# Reshaping a minibinder for a Roadblock/LAMTOR2 protein

The surface covered by the binder was a patch of strands bearing valine and methionine side chains, bordered by loops with charged residues. It belonged to a Roadblock/LAMTOR2 domain-containing protein from Kouleothrix.

Target sequence: MKADVDPTLARQLDAARATEPVEAVLMLRDGAPQGDSAAALMQQASDEDADAEMNYMPRIGALVVRAQSHVIRLLISQPTVEVASANQRAEGYYL

Starting minibinder, 92 residues: MYTLKIEYKDEDEEEIEEEEIEIEEEELKDAAEEAVLEMKAFLKENPNAIIRKISLFDKNGNLLKEMEPDAGKAKKLRPGEFLPFFLYLMQQ

Backbone model:
Amino acid sequence: MKADVDPTLARQLDAARATEPVEAVLMLRDGAPQGDSAAALMQQASDEDADAEMNYMPRIGALVVRAQSHVIRLLISQPTVEVASANQRAEGYYL
Amino acid sequence: MYTLKIEYKDEDEEEIEEEEIEIEEEELKDAAEEAVLEMKAFLKENPNAIIRKISLFDKNGNLLKEMEPDAGKAKKLRPGEFLPFFLYLMQQ
Repeated sequence: MKADVDPTLARQLDAARATEPVEAVLMLRDGAPQGDSAAALMQQASDEDADAEMNYMPRIGALVVRAQSHVIRLLISQPTVEVASANQRAEGYYL
Repeated sequence: MYTLKIEYKDEDEEEIEEEEIEIEEEELKDAAEEAVLEMKAFLKENPNAIIRKISLFDKNGNLLKEMEPDAGKAKKLRPGEFLPFFLYLMQQ
């Protein structure tokens, strides 16, 4: 099942070169142990981009990742990712 | 204690409803995390709800932040539309 990708993130990925860093917030699906899913995603990111920066928020099941855009695309394609969003400090929504 | 207010309507109805959810956290960061969980739970419990407005109020009743999803469309709110709103608050 494909992740729900926020239009802002999609635009960032479309605009970025493959090696250009992009920051994304990935929400993990409830149906699997999220700790194991997060670890797998973080390992994949590190394998592809040694400079990847990651912050896992276990309480809400979110993984914030800044990595080369091709790596972000790979992570979004994983079955454990339910939602992919742009990080709000790169695309803030204010009222 | 923070307050999450959700203004919504059912997909097939005209009546606007409100849900107020008390969030028993002392720190804004923790309250914003709990608000994400509350939004997820609300949408699972109300799969036909069309969200009109989401507001978070502090312990004194002051509005901290609010968002109005695209109300012109009869579409369900996606997590990608509200998650950035709460993540911003967590980084304050």

At the outset, the binder's first helix lay against target Arg59 and Ile60, while its second covered target Val25, Met27 and Met57. All structures and binding outcomes here were computed, and none was confirmed by experiment. Each round applied one or more swaps to the template, the best design so far.

1. The swaps p.Glu34Tyr/p.Arg78Val/p.Pro84Ser left predicted affinity about level, and the template stood. Binder positions 34 and 78 lost their salt bridges to target Arg59 and Asp4, respectively, while Ser84 met target Asn87. The pose shifted, and new packing by binder Leu77 may have offset the losses.

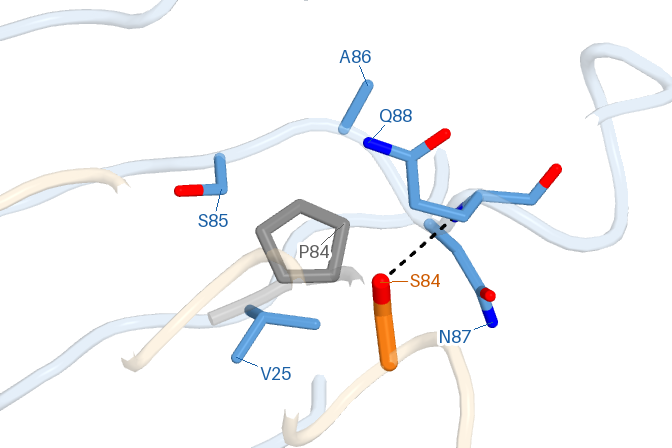
The swap p.Pro84Ser, old side chain gray and new orange, with target Val25, Ser85, Ala86, Asn87 and Gln88 in blue. The close-ups each come from a single predicted structure, whose polar contacts are dashed; the text counts only contacts that most of the models share.

2. With p.Glu25Phe/p.Glu68Asp/p.Pro84Tyr, computed binding hardly moved, and nothing was kept. In the second helix, Tyr84 hydrogen-bonded to the target backbone from Gln88 to Ala90. Phe25 traded a salt bridge with target Arg59 for packing, possibly cancelling that gain; Asp68 made no lasting contact.

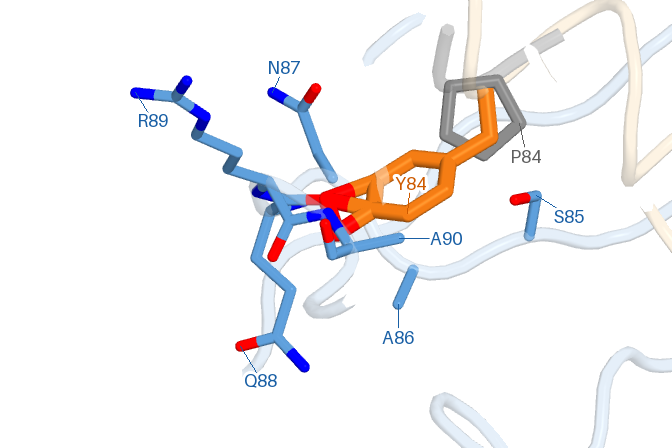
The swap p.Pro84Tyr beside target Ser85 through Ala90.

3. The set p.Glu33Asp/p.Glu34Arg/p.Lys44Ile was predicted to weaken binding and was dropped. These first-helix positions had formed salt bridges with target Arg59 and Asp30. The variant could not be placed reliably, so poorer charge pairing was only a plausible explanation.

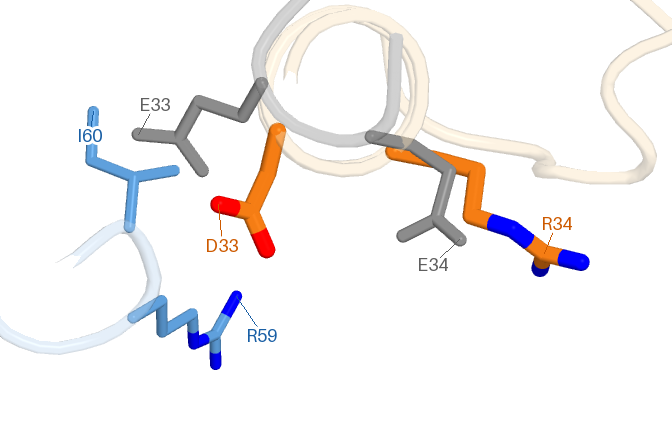
The swaps p.Glu33Asp/p.Glu34Arg with target Arg59 and Ile60.

4. Predicted affinity rose with p.Met90Ile, which entered the template. This second-helix position exchanged packing against target Ile60 for Met57. The branched, less flexible isoleucine probably suited the nonpolar strand surface better.

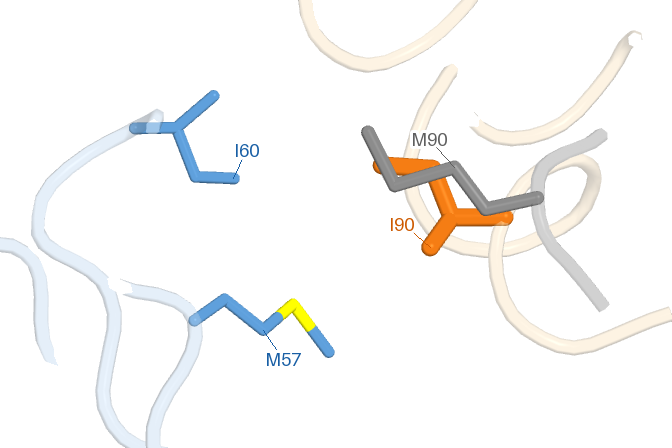
The swap p.Met90Ile with target Met57 and Ile60.

5. After p.Lys65Glu/p.Glu66Gln/p.Pro84Val, the modelled interaction got stronger, and all were retained. The pose shifted and the binder's fourth strand came into play: Glu65, its charge now reversed, formed a salt bridge with target Arg89, and Gln66 rested against target Leu95. Val84 reached target Arg89 as well as Gln88. No single swap could be credited.

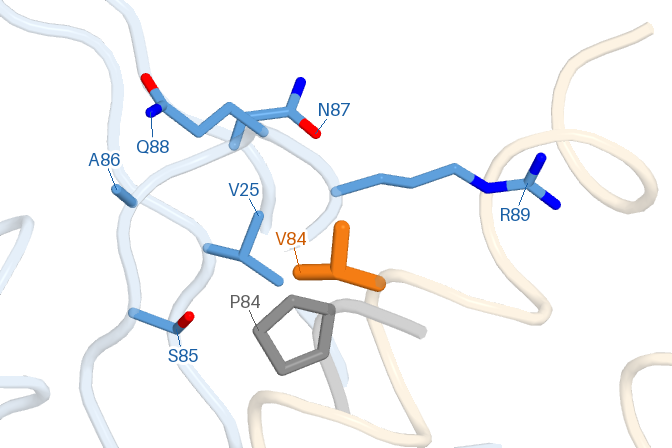
The swap p.Pro84Val with target Val25 and Ser85 through Arg89.

6. The swap p.Asp70Asn made little difference to computed binding and was not adopted. Neither the acid nor the amide at this loop position held a persistent contact with the target.

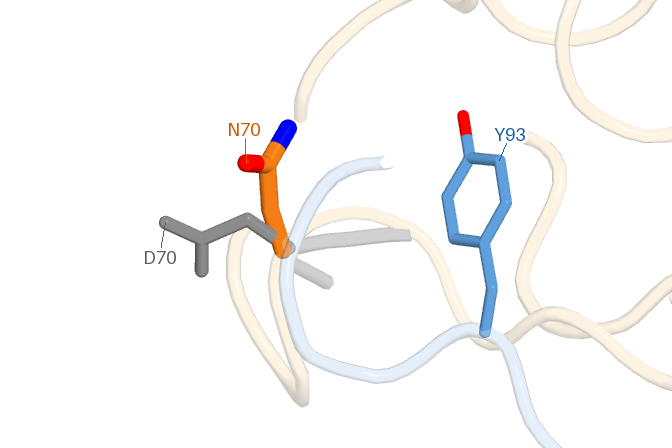
The swap p.Asp70Asn with target Tyr93.

7. With p.Leu37Glu/p.Glu81Tyr/p.Gln91Thr, predicted affinity fell sharply, and the template stayed. Binder Leu37 had lain against target Ile60 and Glu81 against target Tyr93, while Gln91 had only grazed the surface. No dependable pose emerged. A charge beside nonpolar Ile60 was a likely liability, though it was never tested alone.

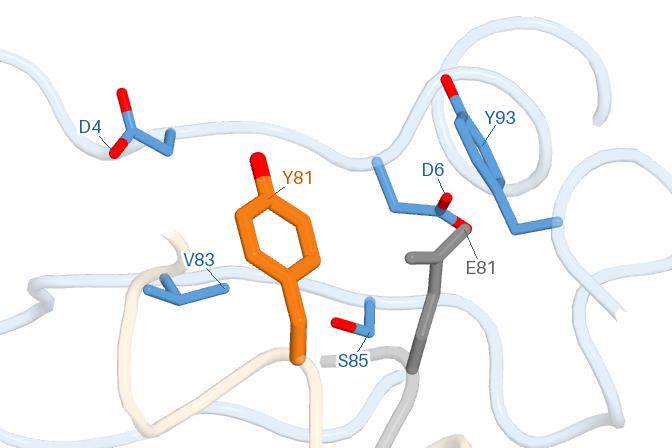
The swap p.Glu81Tyr with target Asp4, Asp6, Val83, Ser85 and Tyr93.

8. Computed binding went down with p.Glu33Phe/p.Leu83Phe/p.Phe85Leu, and the set was discarded. Phe33 kept its predecessor's partners, but Phe83 held target Met27 while losing Val25 and Ala62, suggesting that a ring fitted poorly there. Position 85 lost its packing and backbone hydrogen bond with target Arg89.

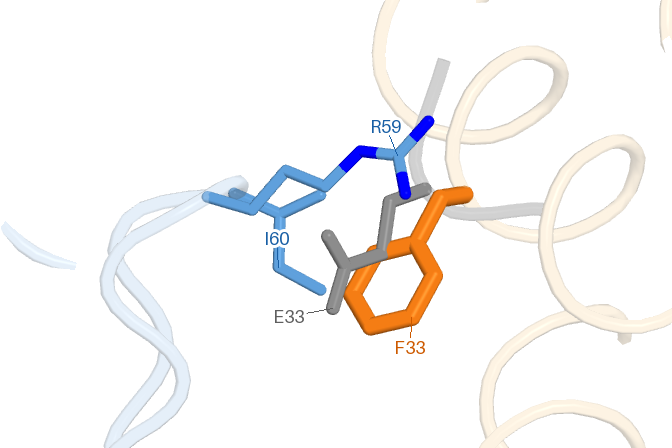
The swap p.Glu33Phe with target Arg59 and Ile60.

9. The combination p.Pro69Arg/p.Asp70Pro/p.Phe85Leu was predicted to strengthen binding and became the template. In a binder loop, Pro70 settled against target Glu91 and Gly92, which Arg69 only brushed. Leu85 met target Tyr94, and binder Leu63 reached Leu95. Leu85 had found no partner in the previous round, so its role apparently depended on the accompanying swaps.

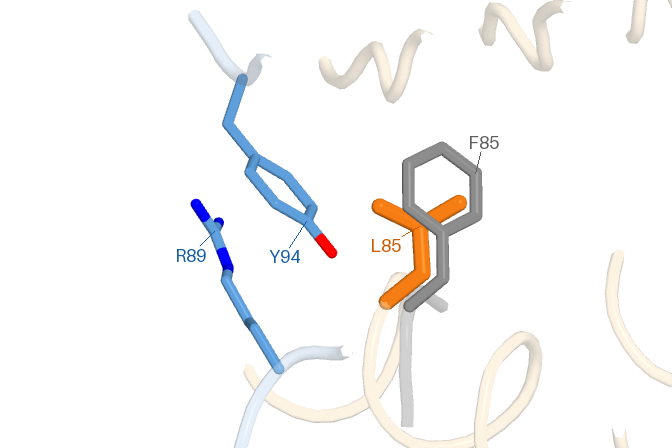
The swap p.Phe85Leu with target Arg89 and Tyr94.

10. Predicted affinity held steady with p.Tyr88His, which was set aside. The second-helix histidine hydrogen-bonded to target Arg89 where tyrosine had lacked a stable partner, but that bond alone brought no evident benefit.

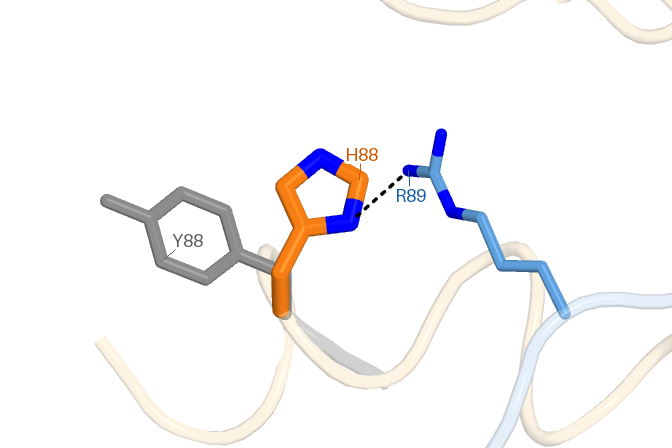
The swap p.Tyr88His with target Arg89.

11. By the model, p.Gln66Arg made the design less likely to bind, so Gln66 stayed. Packing against target Leu95 gave way to a hydrogen bond between the backbones. The lost packing or added positive charge may have outweighed that bond.

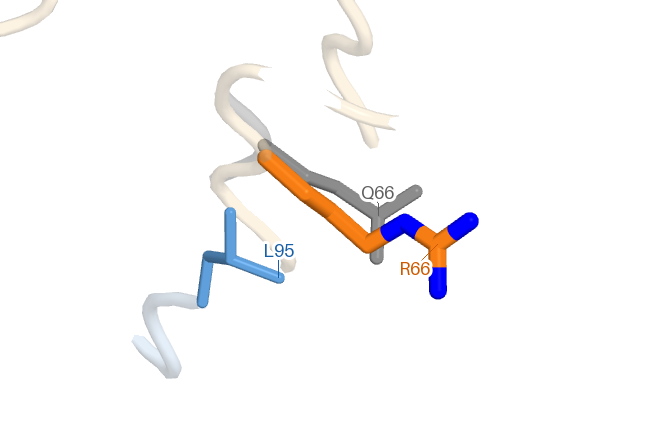
The swap p.Gln66Arg with target Leu95.

12. The modelled interaction was essentially unchanged by p.Asp30Glu, and the template remained. Binder Asp30, in the first helix, had held target Arg59 through a salt bridge and a backbone hydrogen bond; the longer Glu30 merely skimmed it. New salt bridges from binder Glu33 to Arg59 and binder Lys73 to target Glu91 perhaps compensated.

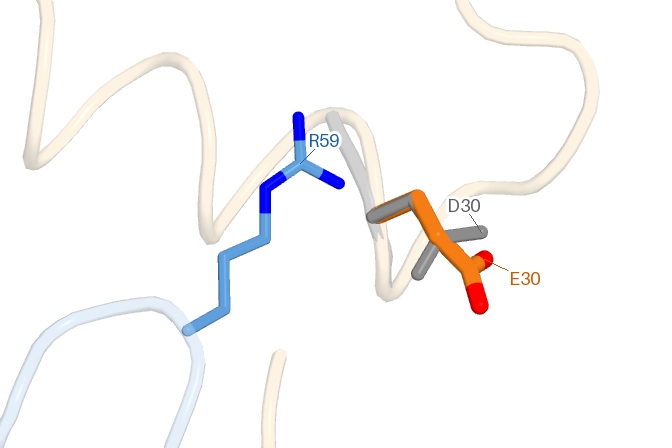
The binder swap p.Asp30Glu with target Arg59.

13. Computed binding went up with p.Phe82Tyr, which was carried forward. With its added hydroxyl, this second-helix residue lightly touched target Met27, while binder Val84 lost contact with target Asn87. These small changes did not explain the gain.

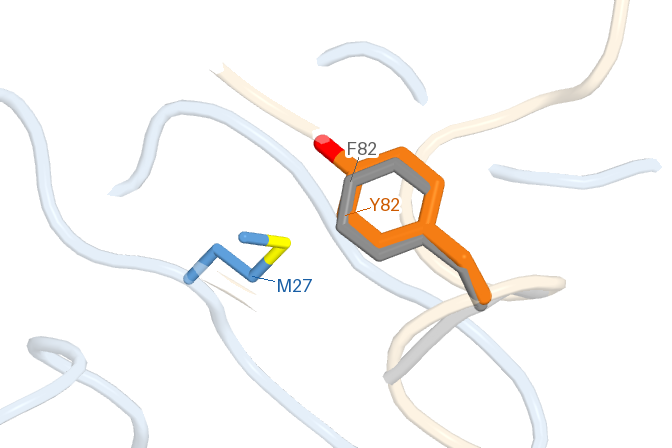
The swap p.Phe82Tyr with target Met27.

14. The swap p.Glu33Asp was predicted to weaken binding greatly and was rejected. The shorter acid still lay against target Arg59 and Ile60, but binder Asp30 lost its salt bridge to Arg59. That bridge had vanished harmlessly in round 12, where Glu33 formed one instead, so glutamate's reach may have mattered. The size of the fall remained unexplained.

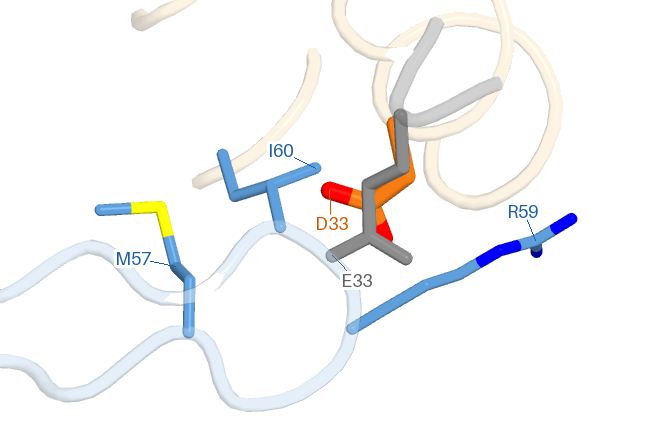
The swap p.Glu33Asp with target Met57, Arg59 and Ile60.

15. Under p.Lys40His/p.Arg78Tyr/p.Pro79Asp, the modelled interaction got much weaker, and none was kept. His40 and Tyr78 forfeited salt bridges to target Asp30 and Asp4, respectively. Asp79 put a negative charge against nonpolar target Met27 and Val83 and close to target Glu82. Each change could have contributed.

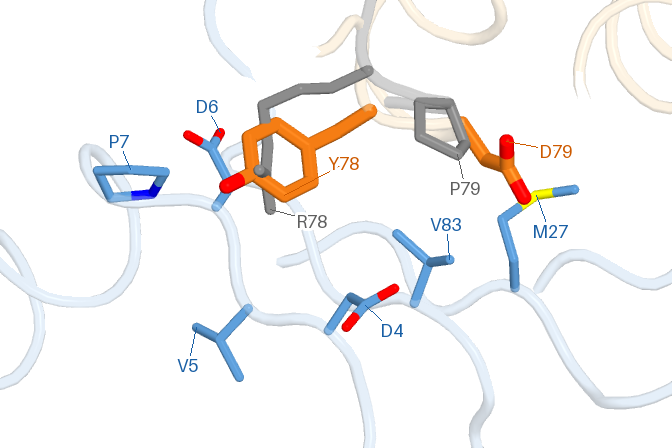
The swaps p.Arg78Tyr/p.Pro79Asp with target Asp4 through Pro7, Met27 and Val83.

16. Together, p.Asp30Glu/p.Tyr88His raised predicted affinity and joined the template. As before, Glu30 loosened its hold on target Arg59 and His88 hydrogen-bonded to target Arg89; binder Val84 also regained target Asn87. Each swap had been neutral alone, before Tyr82 was present, so either the pairing or the new background may have been responsible.

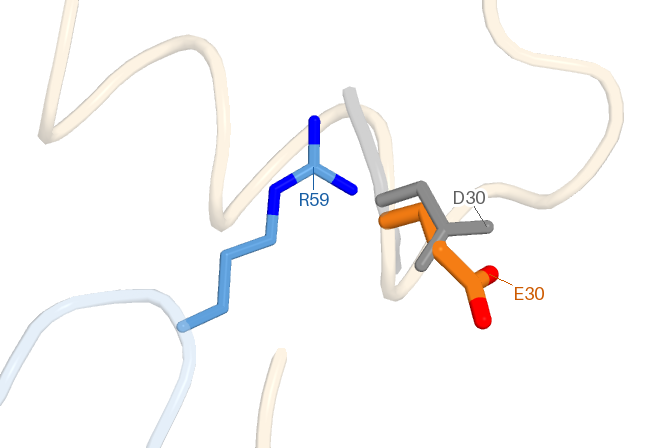
The binder swap p.Asp30Glu alongside target Arg59.

17. Computed binding dropped steeply with p.Leu87Asn, so the leucine remained. It had covered target Met57 and Val64, whereas the new amide hydrogen-bonded to the target's own Asn87. Binder Leu37 and Leu83 also let go of target Ile60. A polar bond apparently could not replace this hydrophobic packing.

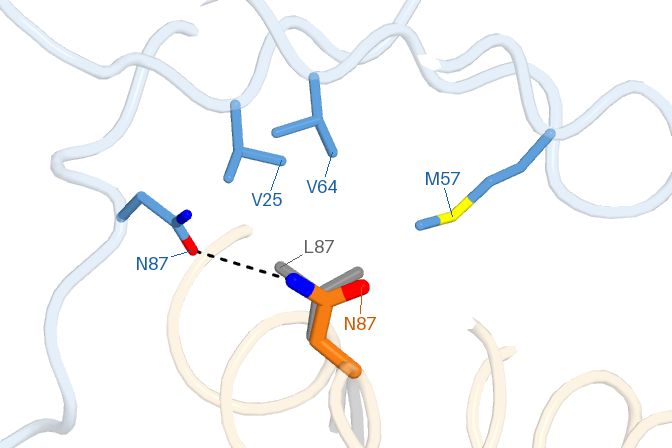
The binder swap p.Leu87Asn with target Val25, Met57, Val64 and Asn87.

18. With p.Pro79Leu, predicted affinity fell, and proline was retained. Leu79 kept target Met27 but lost Val83, and binder Glu81 came close to the like charge of target Asp6. Proline's rigid ring may have helped position the start of the second helix.

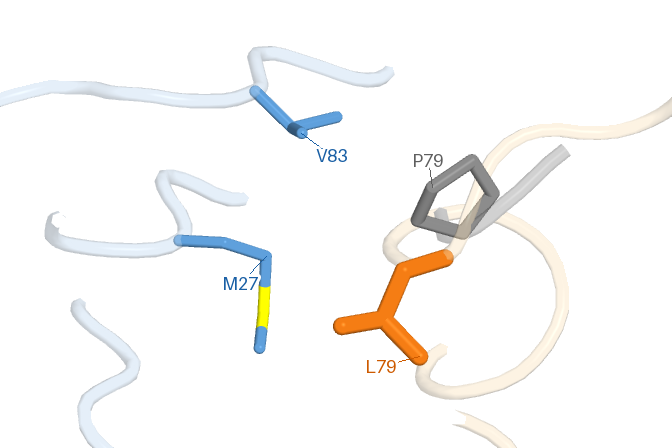
The swap p.Pro79Leu with target Met27 and Val83.

The best design was the template from round 16, which had a confidently modelled interface and was predicted to bind far better than the start. It carried p.Asp30Glu/p.Lys65Glu/p.Glu66Gln/p.Pro69Arg/p.Asp70Pro/p.Phe82Tyr/p.Pro84Val/p.Phe85Leu/p.Tyr88His/p.Met90Ile.

Final sequence: MYTLKIEYKDEDEEEIEEEEIEIEEEELKEAAEEAVLEMKAFLKENPNAIIRKISLFDKNGNLLEQMERPAGKAKKLRPGEYLVLFLHLIQQ

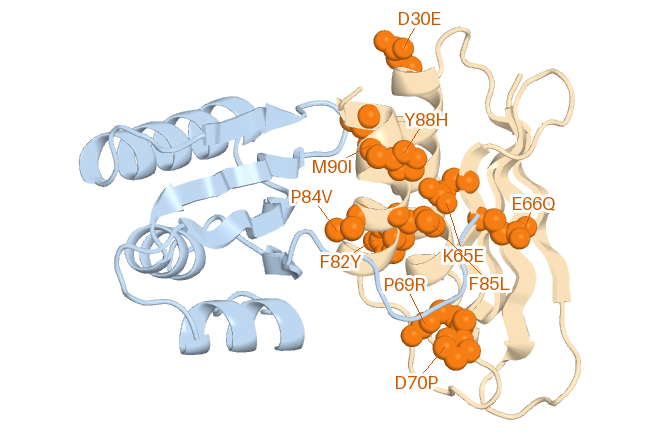
The final complex, target pale blue and binder pale orange, with side chains that differ from the start as orange spheres.

The predictions favored an aliphatic centre, with binder Pro79, Leu83, Leu87 and Ile90 over the target's nonpolar strands, and binder Val36 and Leu37 against target Ile60. Around it they favored complementary charges: binder Glu25, Glu33 and Glu34 by target Arg59, Glu65 by target Arg89, Lys40 by target Asp30 and Arg78 by target Asp4. They also favored designs that covered the target's C-terminal loop, through packing by binder Gln66, Pro70, Val84 and Leu85 and a hydrogen bond from His88. Tyrosine was preferred to phenylalanine at binder position 82, for no clear reason.

The clearest things to avoid, by the model, were asparagine at binder position 87 and the shorter acid at 33, followed by leucine at 79 and arginine at 66. Combined swaps also cautioned against placing acids on the nonpolar patch or removing several salt bridges without compensation.